A protein surface that mixes exposed nonpolar side chains with charged ones poses a chemical problem: a partner must cover the greasy parts while compensating any polar group it takes out of water. Here that surface is a loop-rich site on polynucleotide kinase from Hymenobacter, and the partner is a 66-residue helical minibinder. Every structure and binding effect described here is a computed prediction, not a measurement.

Target sequence: MVILLDLDGVLITTPHWRAVENEPDGFFKFDARATANLATILAETNAALVLTTSHRINHSLAEWAAFFQIRGLAPAAISKVNDRTTLPPAGSRADEVAAWVAAHGTLANYVVLDDDLSLHGLPPAIKSRCVITKPLLGLDADATQQALHILRSYPALPIL

Starting binder: FLDFDELDEDEMEEMFYDFVKHGFTDDELEELFRRLMEEADSDDSSDVRRLYRYIRRRFRRYRRLQ

Each candidate carries mutations in the binder and is compared with the reference, the best design so far, which is initially the starting binder.

## Candidate 1

Q: What do p.Leu7Ile, p.Phe19Thr, p.Phe24Glu and p.Glu28Arg do to complex formation?

A: It is predicted to be strongly disfavoured, and no reliable pose emerges. In the reference, binder Leu7 touches target Trp17, Phe19 touches target Leu136, and Phe24 lies against target Lys134 and Leu137. Losing both rings probably costs nonpolar contact, while Arg28 puts a positive charge where the binder's Glu28 pairs with target Lys134.

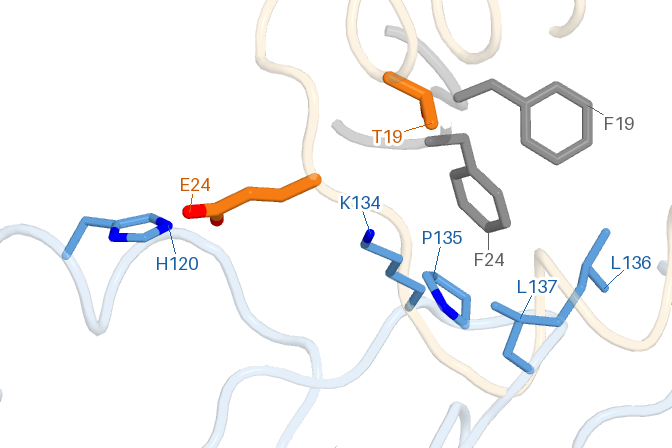
Mutations p.Phe24Glu and p.Phe19Thr are overlaid on the reference pose near target Lys134, Leu136 and Leu137, with old side chains gray, new ones orange and target residues blue. Only one of the repeated predictions is pictured each time, with dashes for its possible hydrogen bonds; the text goes by what most predictions agree on, which may be fewer bonds.

## Candidate 2

Q: Could you check whether p.Asp18Gly, p.Phe19Gln, p.Glu39Pro and p.Leu51Arg give the target a stronger partner?

A: No, a weaker one is predicted, with no dependable pose. Binder Asp18 has no steady contact to lose, but Phe19, Glu39 and Leu51 normally meet target Leu136, Arg18 and Trp17 respectively. Glycine and proline may also destabilise the first two helices.

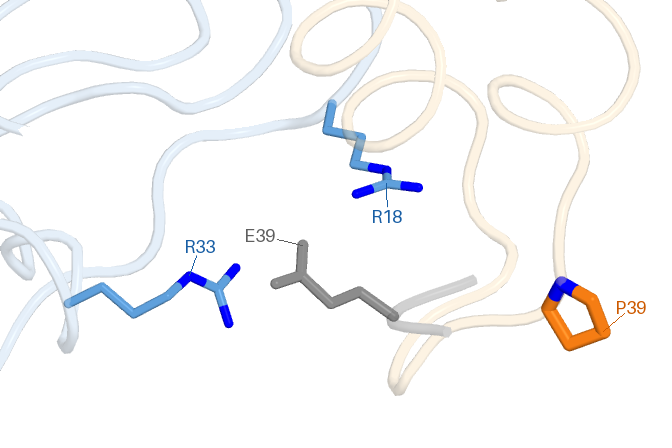
Mutation p.Glu39Pro is overlaid on the reference pose beside target Arg18 and Arg33.

## Candidate 3

Q: Is the p.Phe24Gln version a better binder than the reference?

A: No, it is predicted to be far poorer. This single change, in the loop between the binder's first two helices, leaves no convincing pose. A polar amide apparently cannot replace the ring against target Leu137 and the hydrocarbon stem of Lys134.

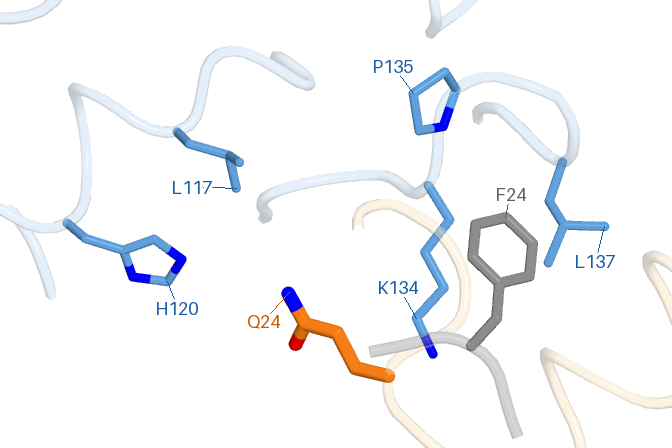
Mutation p.Phe24Gln is overlaid on the reference pose near target Lys134, Pro135 and Leu137.

## Candidate 4

Q: Are p.Leu7Met and p.His22Trp harmful or helpful to the complex?

A: Helpful, the prediction says, and this becomes the reference. Binder Met7 keeps the contact with target Trp17. In the first helix, Trp22 gives up histidine's hydrogen bond to the target Asp115 backbone and its contacts with Leu117 and Lys134, resting instead on target Pro135 and Leu136. The larger ring may cover nonpolar surface better, but either mutation could be responsible.

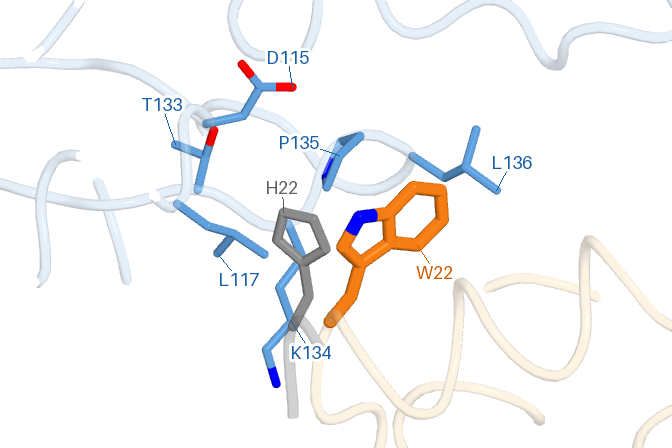
Mutation p.His22Trp is shown with target Asp115, Leu117, Pro135 and Leu136.

## Candidate 5

Q: How does p.Phe24Lys affect complex formation?

A: It is predicted to be heavily disfavoured, with no trustworthy pose. The binder loses its ring against target Lys134 and Leu137 and brings a positive charge near that lysine. Since neutral glutamine also fares badly here, lost packing is a likelier common cause than repulsion.

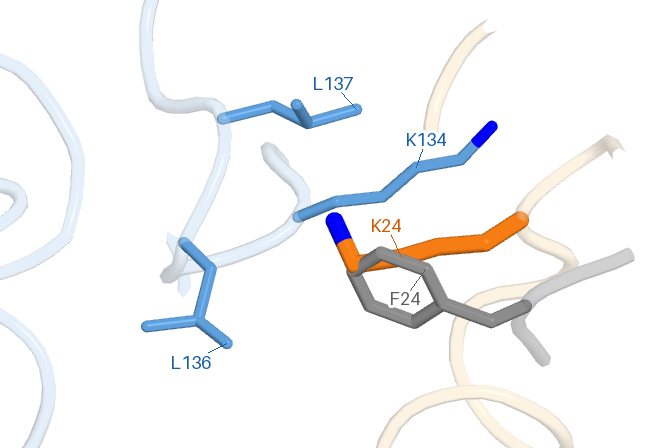
Mutation p.Phe24Lys is shown with target Lys134, Leu136 and Leu137.

## Candidate 6

Q: Does p.Leu51Ile give the target a stronger partner?

A: No, a weaker one is expected. Leu51, in the binder's third helix, rests on target Trp17, which isoleucine only grazes. Binder Phe4 gains contact with target Arg18, but Glu39 loses its salt bridge to that arginine. The two side chains are isomers, so shape seems to matter here.

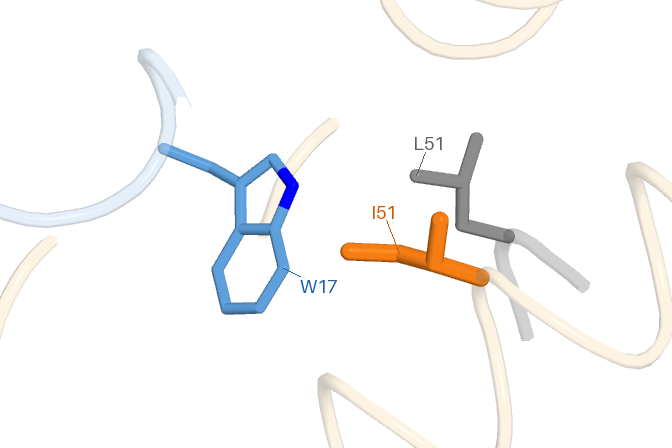
Mutation p.Leu51Ile is shown with target Trp17.

## Candidate 7

Q: Is the version with p.Glu28Gln and p.Leu32Tyr a better binder?

A: No, it is modelled as poorer. In the second helix, Gln28 trades a salt bridge with target Lys134 for a hydrogen bond, and Tyr32 reaches beyond target Leu136 to Trp17 and Leu137. Meanwhile binder Leu36 and Leu51 lose target Trp17, and Met15 loses target His16. The bulky ring may displace its neighbours, though the lost charge could also count.

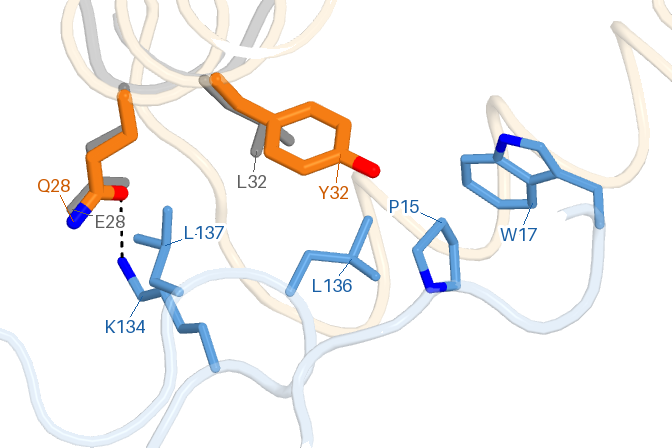
Mutations p.Glu28Gln and p.Leu32Tyr are shown with target Trp17, Lys134, Leu136 and Leu137.

## Candidate 8

Q: Do p.Phe24Ile and p.Leu36Tyr harm or help the complex?

A: Neither; the predicted effect is roughly neutral, and the reference stays. Binder Ile24 preserves the contacts with target Lys134 and Leu137, suggesting that a nonpolar side chain can serve without a ring. Tyr36 keeps leucine's contact with target Trp17 and its backbone hydrogen bond to Arg18, adding packing against target Pro15 and Arg18. The two effects could be offsetting each other.

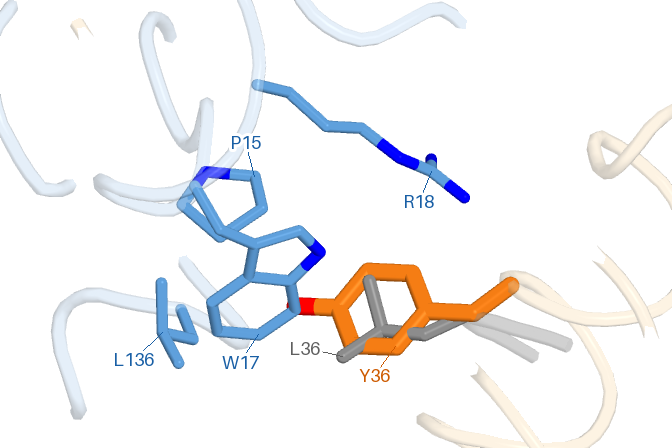
Mutation p.Leu36Tyr is shown with target Pro15, Trp17 and Arg18.

## Candidate 9

Q: What happens to complex formation with p.Phe4Val, p.Met15Ile, p.Gly23Trp and p.Phe24Gln?

A: It is predicted to be strongly disfavoured, and no pose is credible. In the reference, binder Phe4 and Met15 touch target Trp17, and the Gly23 backbone hydrogen-bonds to target Lys134. Glutamine at binder position 24 is already damaging alone, so little can be concluded about the other three mutations.

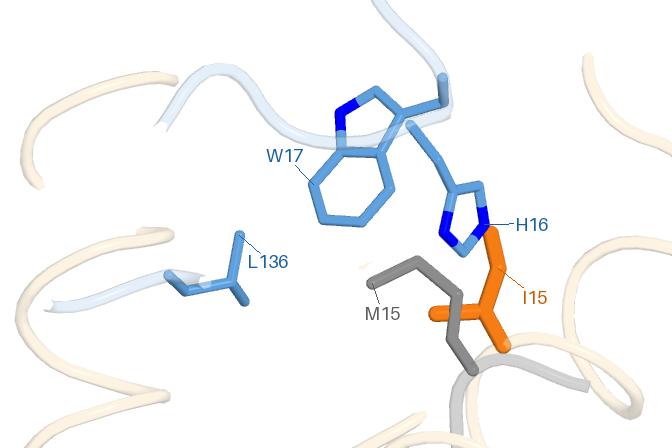
Mutation p.Met15Ile is shown with target His16, Trp17 and Leu136.

## Candidate 10

Q: Could you check whether p.Phe1Tyr, p.Trp22Leu, p.Leu32Phe and p.Arg35Asp make a stronger partner?

A: No, a much weaker one is predicted, without a reliable pose. The original side chains touch target Arg18, Pro135 with Leu136, Leu136, and Arg33 respectively. Binder Asp35 would remove a like-charge pairing with target Arg33, yet the set still loses. Shrinking binder Trp22 or crowding position 32 may be responsible.

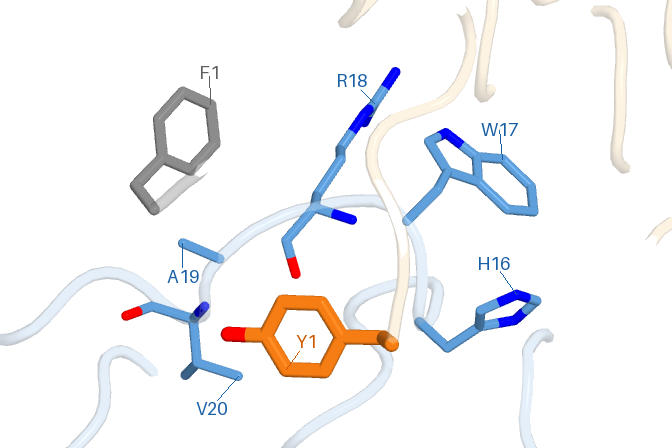
Mutation p.Phe1Tyr is overlaid on the reference pose near target Trp17, Arg18 and Ala19.

## Candidate 11

Q: Is the p.Phe24Tyr version a better binder than the reference?

A: Yes, it is predicted to be far better, and becomes the reference. Binder Tyr24 keeps target Lys134 and Leu137, adds Pro135, and hydrogen-bonds to the Leu136 backbone. Nearby, binder Trp22 leaves target Leu136, settles against Leu117 and Lys134, and hydrogen-bonds to the Asp115 backbone. One added hydroxyl thus appears to anchor the loop without sacrificing the ring's packing.

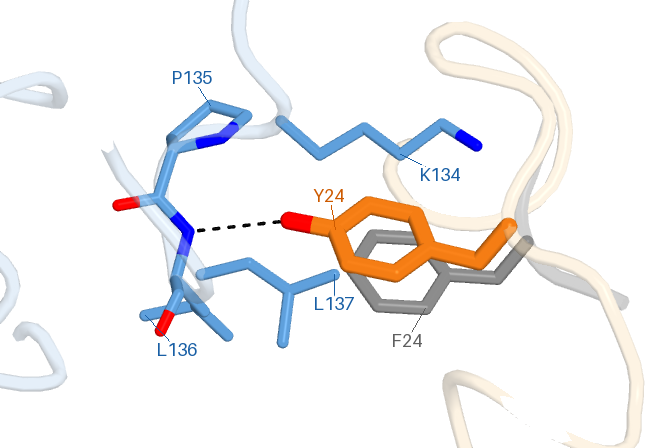
Mutation p.Phe24Tyr is shown with target Lys134, Pro135, Leu136 and Leu137.

## Candidate 12

Q: Are p.Phe19Tyr, p.Tyr24Phe, p.Arg35Gln and p.Ala40Gly harmful or helpful?

A: Very harmful, by prediction. Binder Phe24 loses target Pro135 and the hydrogen bond to Leu136, while Trp22 loses target Asp115 and Leu117. Gln35 hydrogen-bonds to target Arg33 but forfeits a salt bridge with target Asp31. Contacts at binder positions 19 and 40 hardly change. Undoing the tyrosine at position 24 probably explains much of the loss.

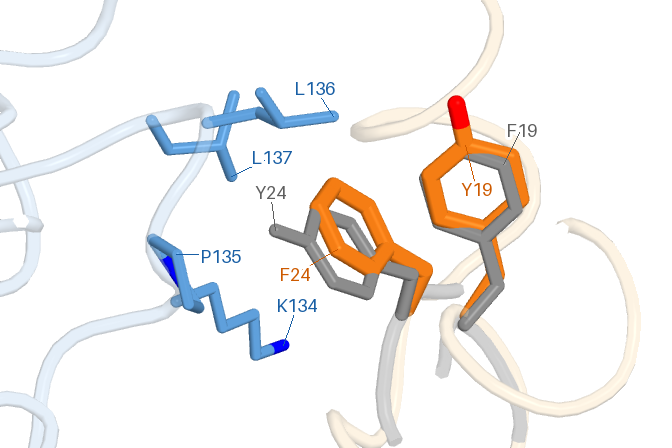
Mutations p.Tyr24Phe and p.Phe19Tyr are shown with target Lys134, Pro135, Leu136 and Leu137.

## Candidate 13

Q: What do p.Glu11Ser and p.Leu32Lys do to complex formation?

A: It is predicted to be sharply disfavoured. Binder position 11 makes no steady contact either way. Lys32 gains hydrogen bonds to target Thr13 and the Leu136 backbone but loses Leu137. Binder Trp22 also loses its bond to target Asp115, and Leu36 loses target Trp17. The new bonds probably cannot repay the cost of placing a charge among leucines.

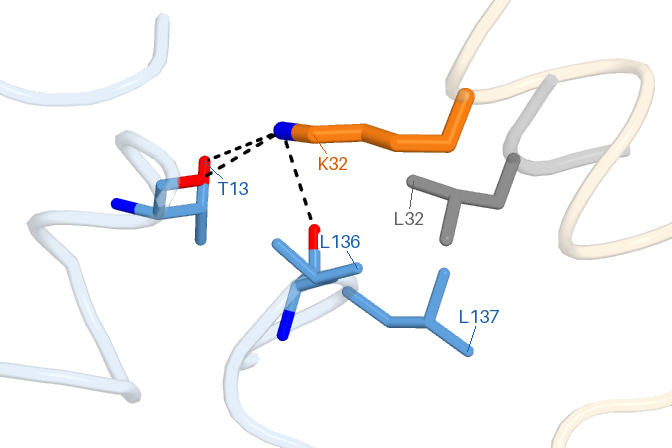
Mutation p.Leu32Lys is shown with target Thr13, Leu136 and Leu137.

## Candidate 14

Q: Do p.Met7Ile, p.Trp22Tyr, p.Glu28Arg and p.Glu31Asp give the target a stronger partner?

A: No, a far weaker one is expected, and the pose is uncertain. Binder Met7 normally touches target Trp17, while Glu31 only brushes target Arg33. Tyr22 may not reproduce tryptophan's fit between target Asp115 and Pro135, and Arg28 reverses the charge facing target Lys134. No single cause can be isolated.

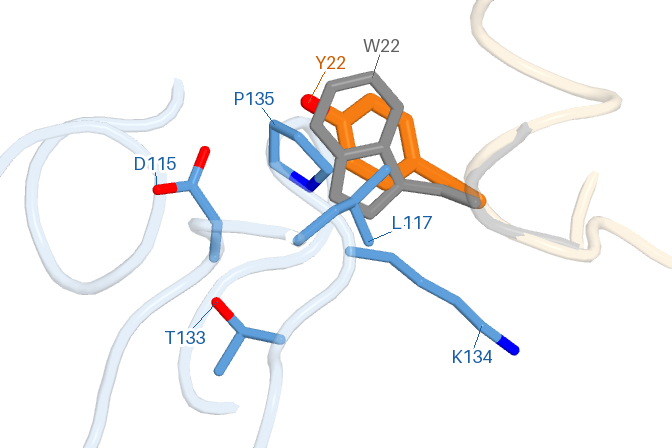
Mutation p.Trp22Tyr is overlaid on the reference pose near target Asp115, Leu117, Lys134 and Pro135.

## Candidate 15

Q: Is the version with p.Glu11Asp, p.Leu32Phe, p.Arg35Gln and p.Leu36Tyr a better binder?

A: No, it is computed to be much poorer. Binder Phe32 trades target Leu137 for Pro15 and Trp17, which Tyr36 also touches while losing its backbone bond to target Arg18. Gln35 loses target Asp31 and Arg33, and position 11 stays uninvolved. Two new rings may crowd the site, since binder Met7 also loses target Trp17.

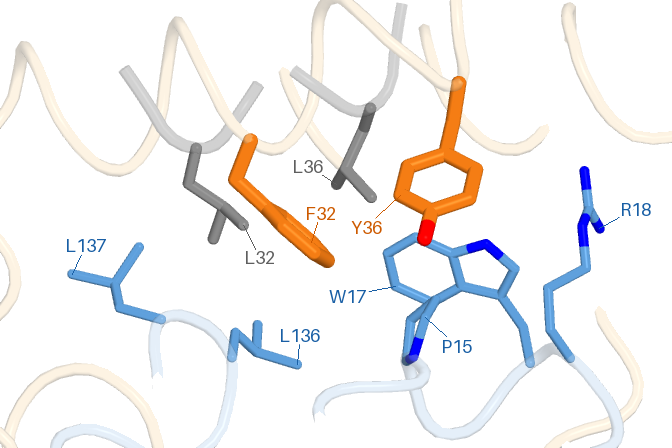
Mutations p.Leu36Tyr and p.Leu32Phe are shown with target Pro15, Trp17, Arg18 and Leu136.

## Candidate 16

Q: Do p.Met15Val, p.Glu28Asp, p.Leu32Val and p.Leu36Glu harm or help the complex?

A: They are predicted to help, and this becomes the reference. Binder Glu36 still touches target Pro15 and Trp17, and now hydrogen-bonds to Trp17 and forms a salt bridge with Arg18. Asp28 keeps the bridge to target Lys134, and Val32 retains both target leucines. Val15 releases target His16, which binder Leu2 now engages backbone to backbone, while Gly23 loses its bond to target Lys134. The new polar pairings plausibly help, but credit belongs to the set.

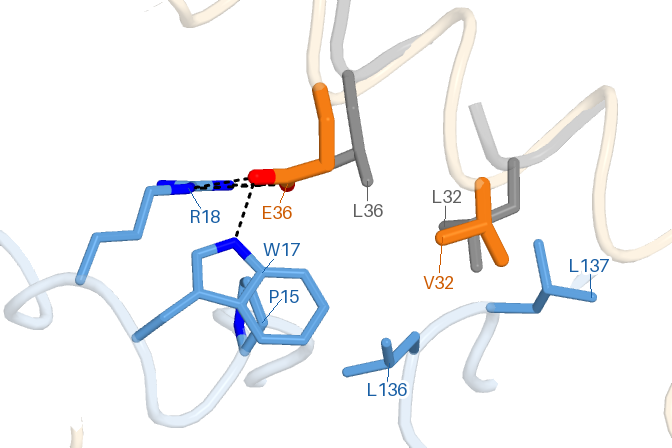
Mutations p.Leu36Glu and p.Leu32Val are shown with target Trp17, Arg18, Leu136 and Leu137.

## What this target wants

Candidate 16 is the best design overall, predicted to bind far better than the start, with a confidently modelled interface. It carries p.Leu7Met, p.Met15Val, p.His22Trp, p.Phe24Tyr, p.Glu28Asp, p.Leu32Val and p.Leu36Glu.

Final binder: FLDFDEMDEDEMEEVFYDFVKWGYTDDDLEEVFRREMEEADSDDSSDVRRLYRYIRRRFRRYRRLQ

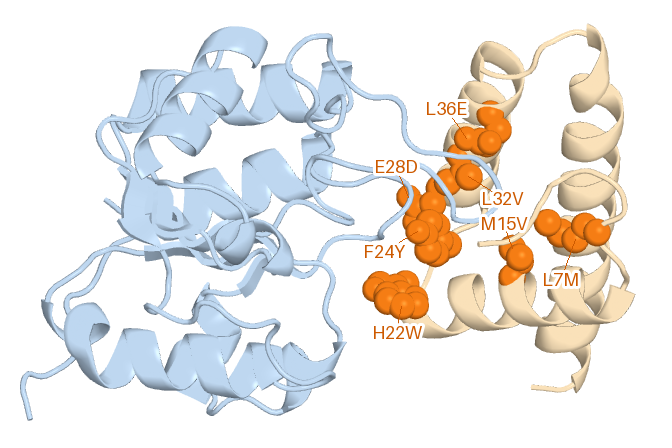
The final complex shows the target in pale blue, the binder in pale orange and the side chains that differ from the start as orange spheres.

The predictions favour covering two patches. Along target Lys134 to Leu137, the clearest preference is binder Tyr24, combining a nonpolar ring with a hydrogen bond to the backbone. Less directly supported are Trp22, an acid at binder position 28 and a compact aliphatic residue at 32.

Around target Trp17, the predictions favour a nonpolar cradle including binder Phe4, Met7, Val15 and especially Leu51. At its edge, the best design pairs Glu36 with target Trp17 and Arg18.

They disfavour glutamine or lysine at binder position 24 and isoleucine at 51. Arginine at 28, a ring or lysine at 32 and loss of Arg35 also look worth avoiding, although these appear only alongside other mutations.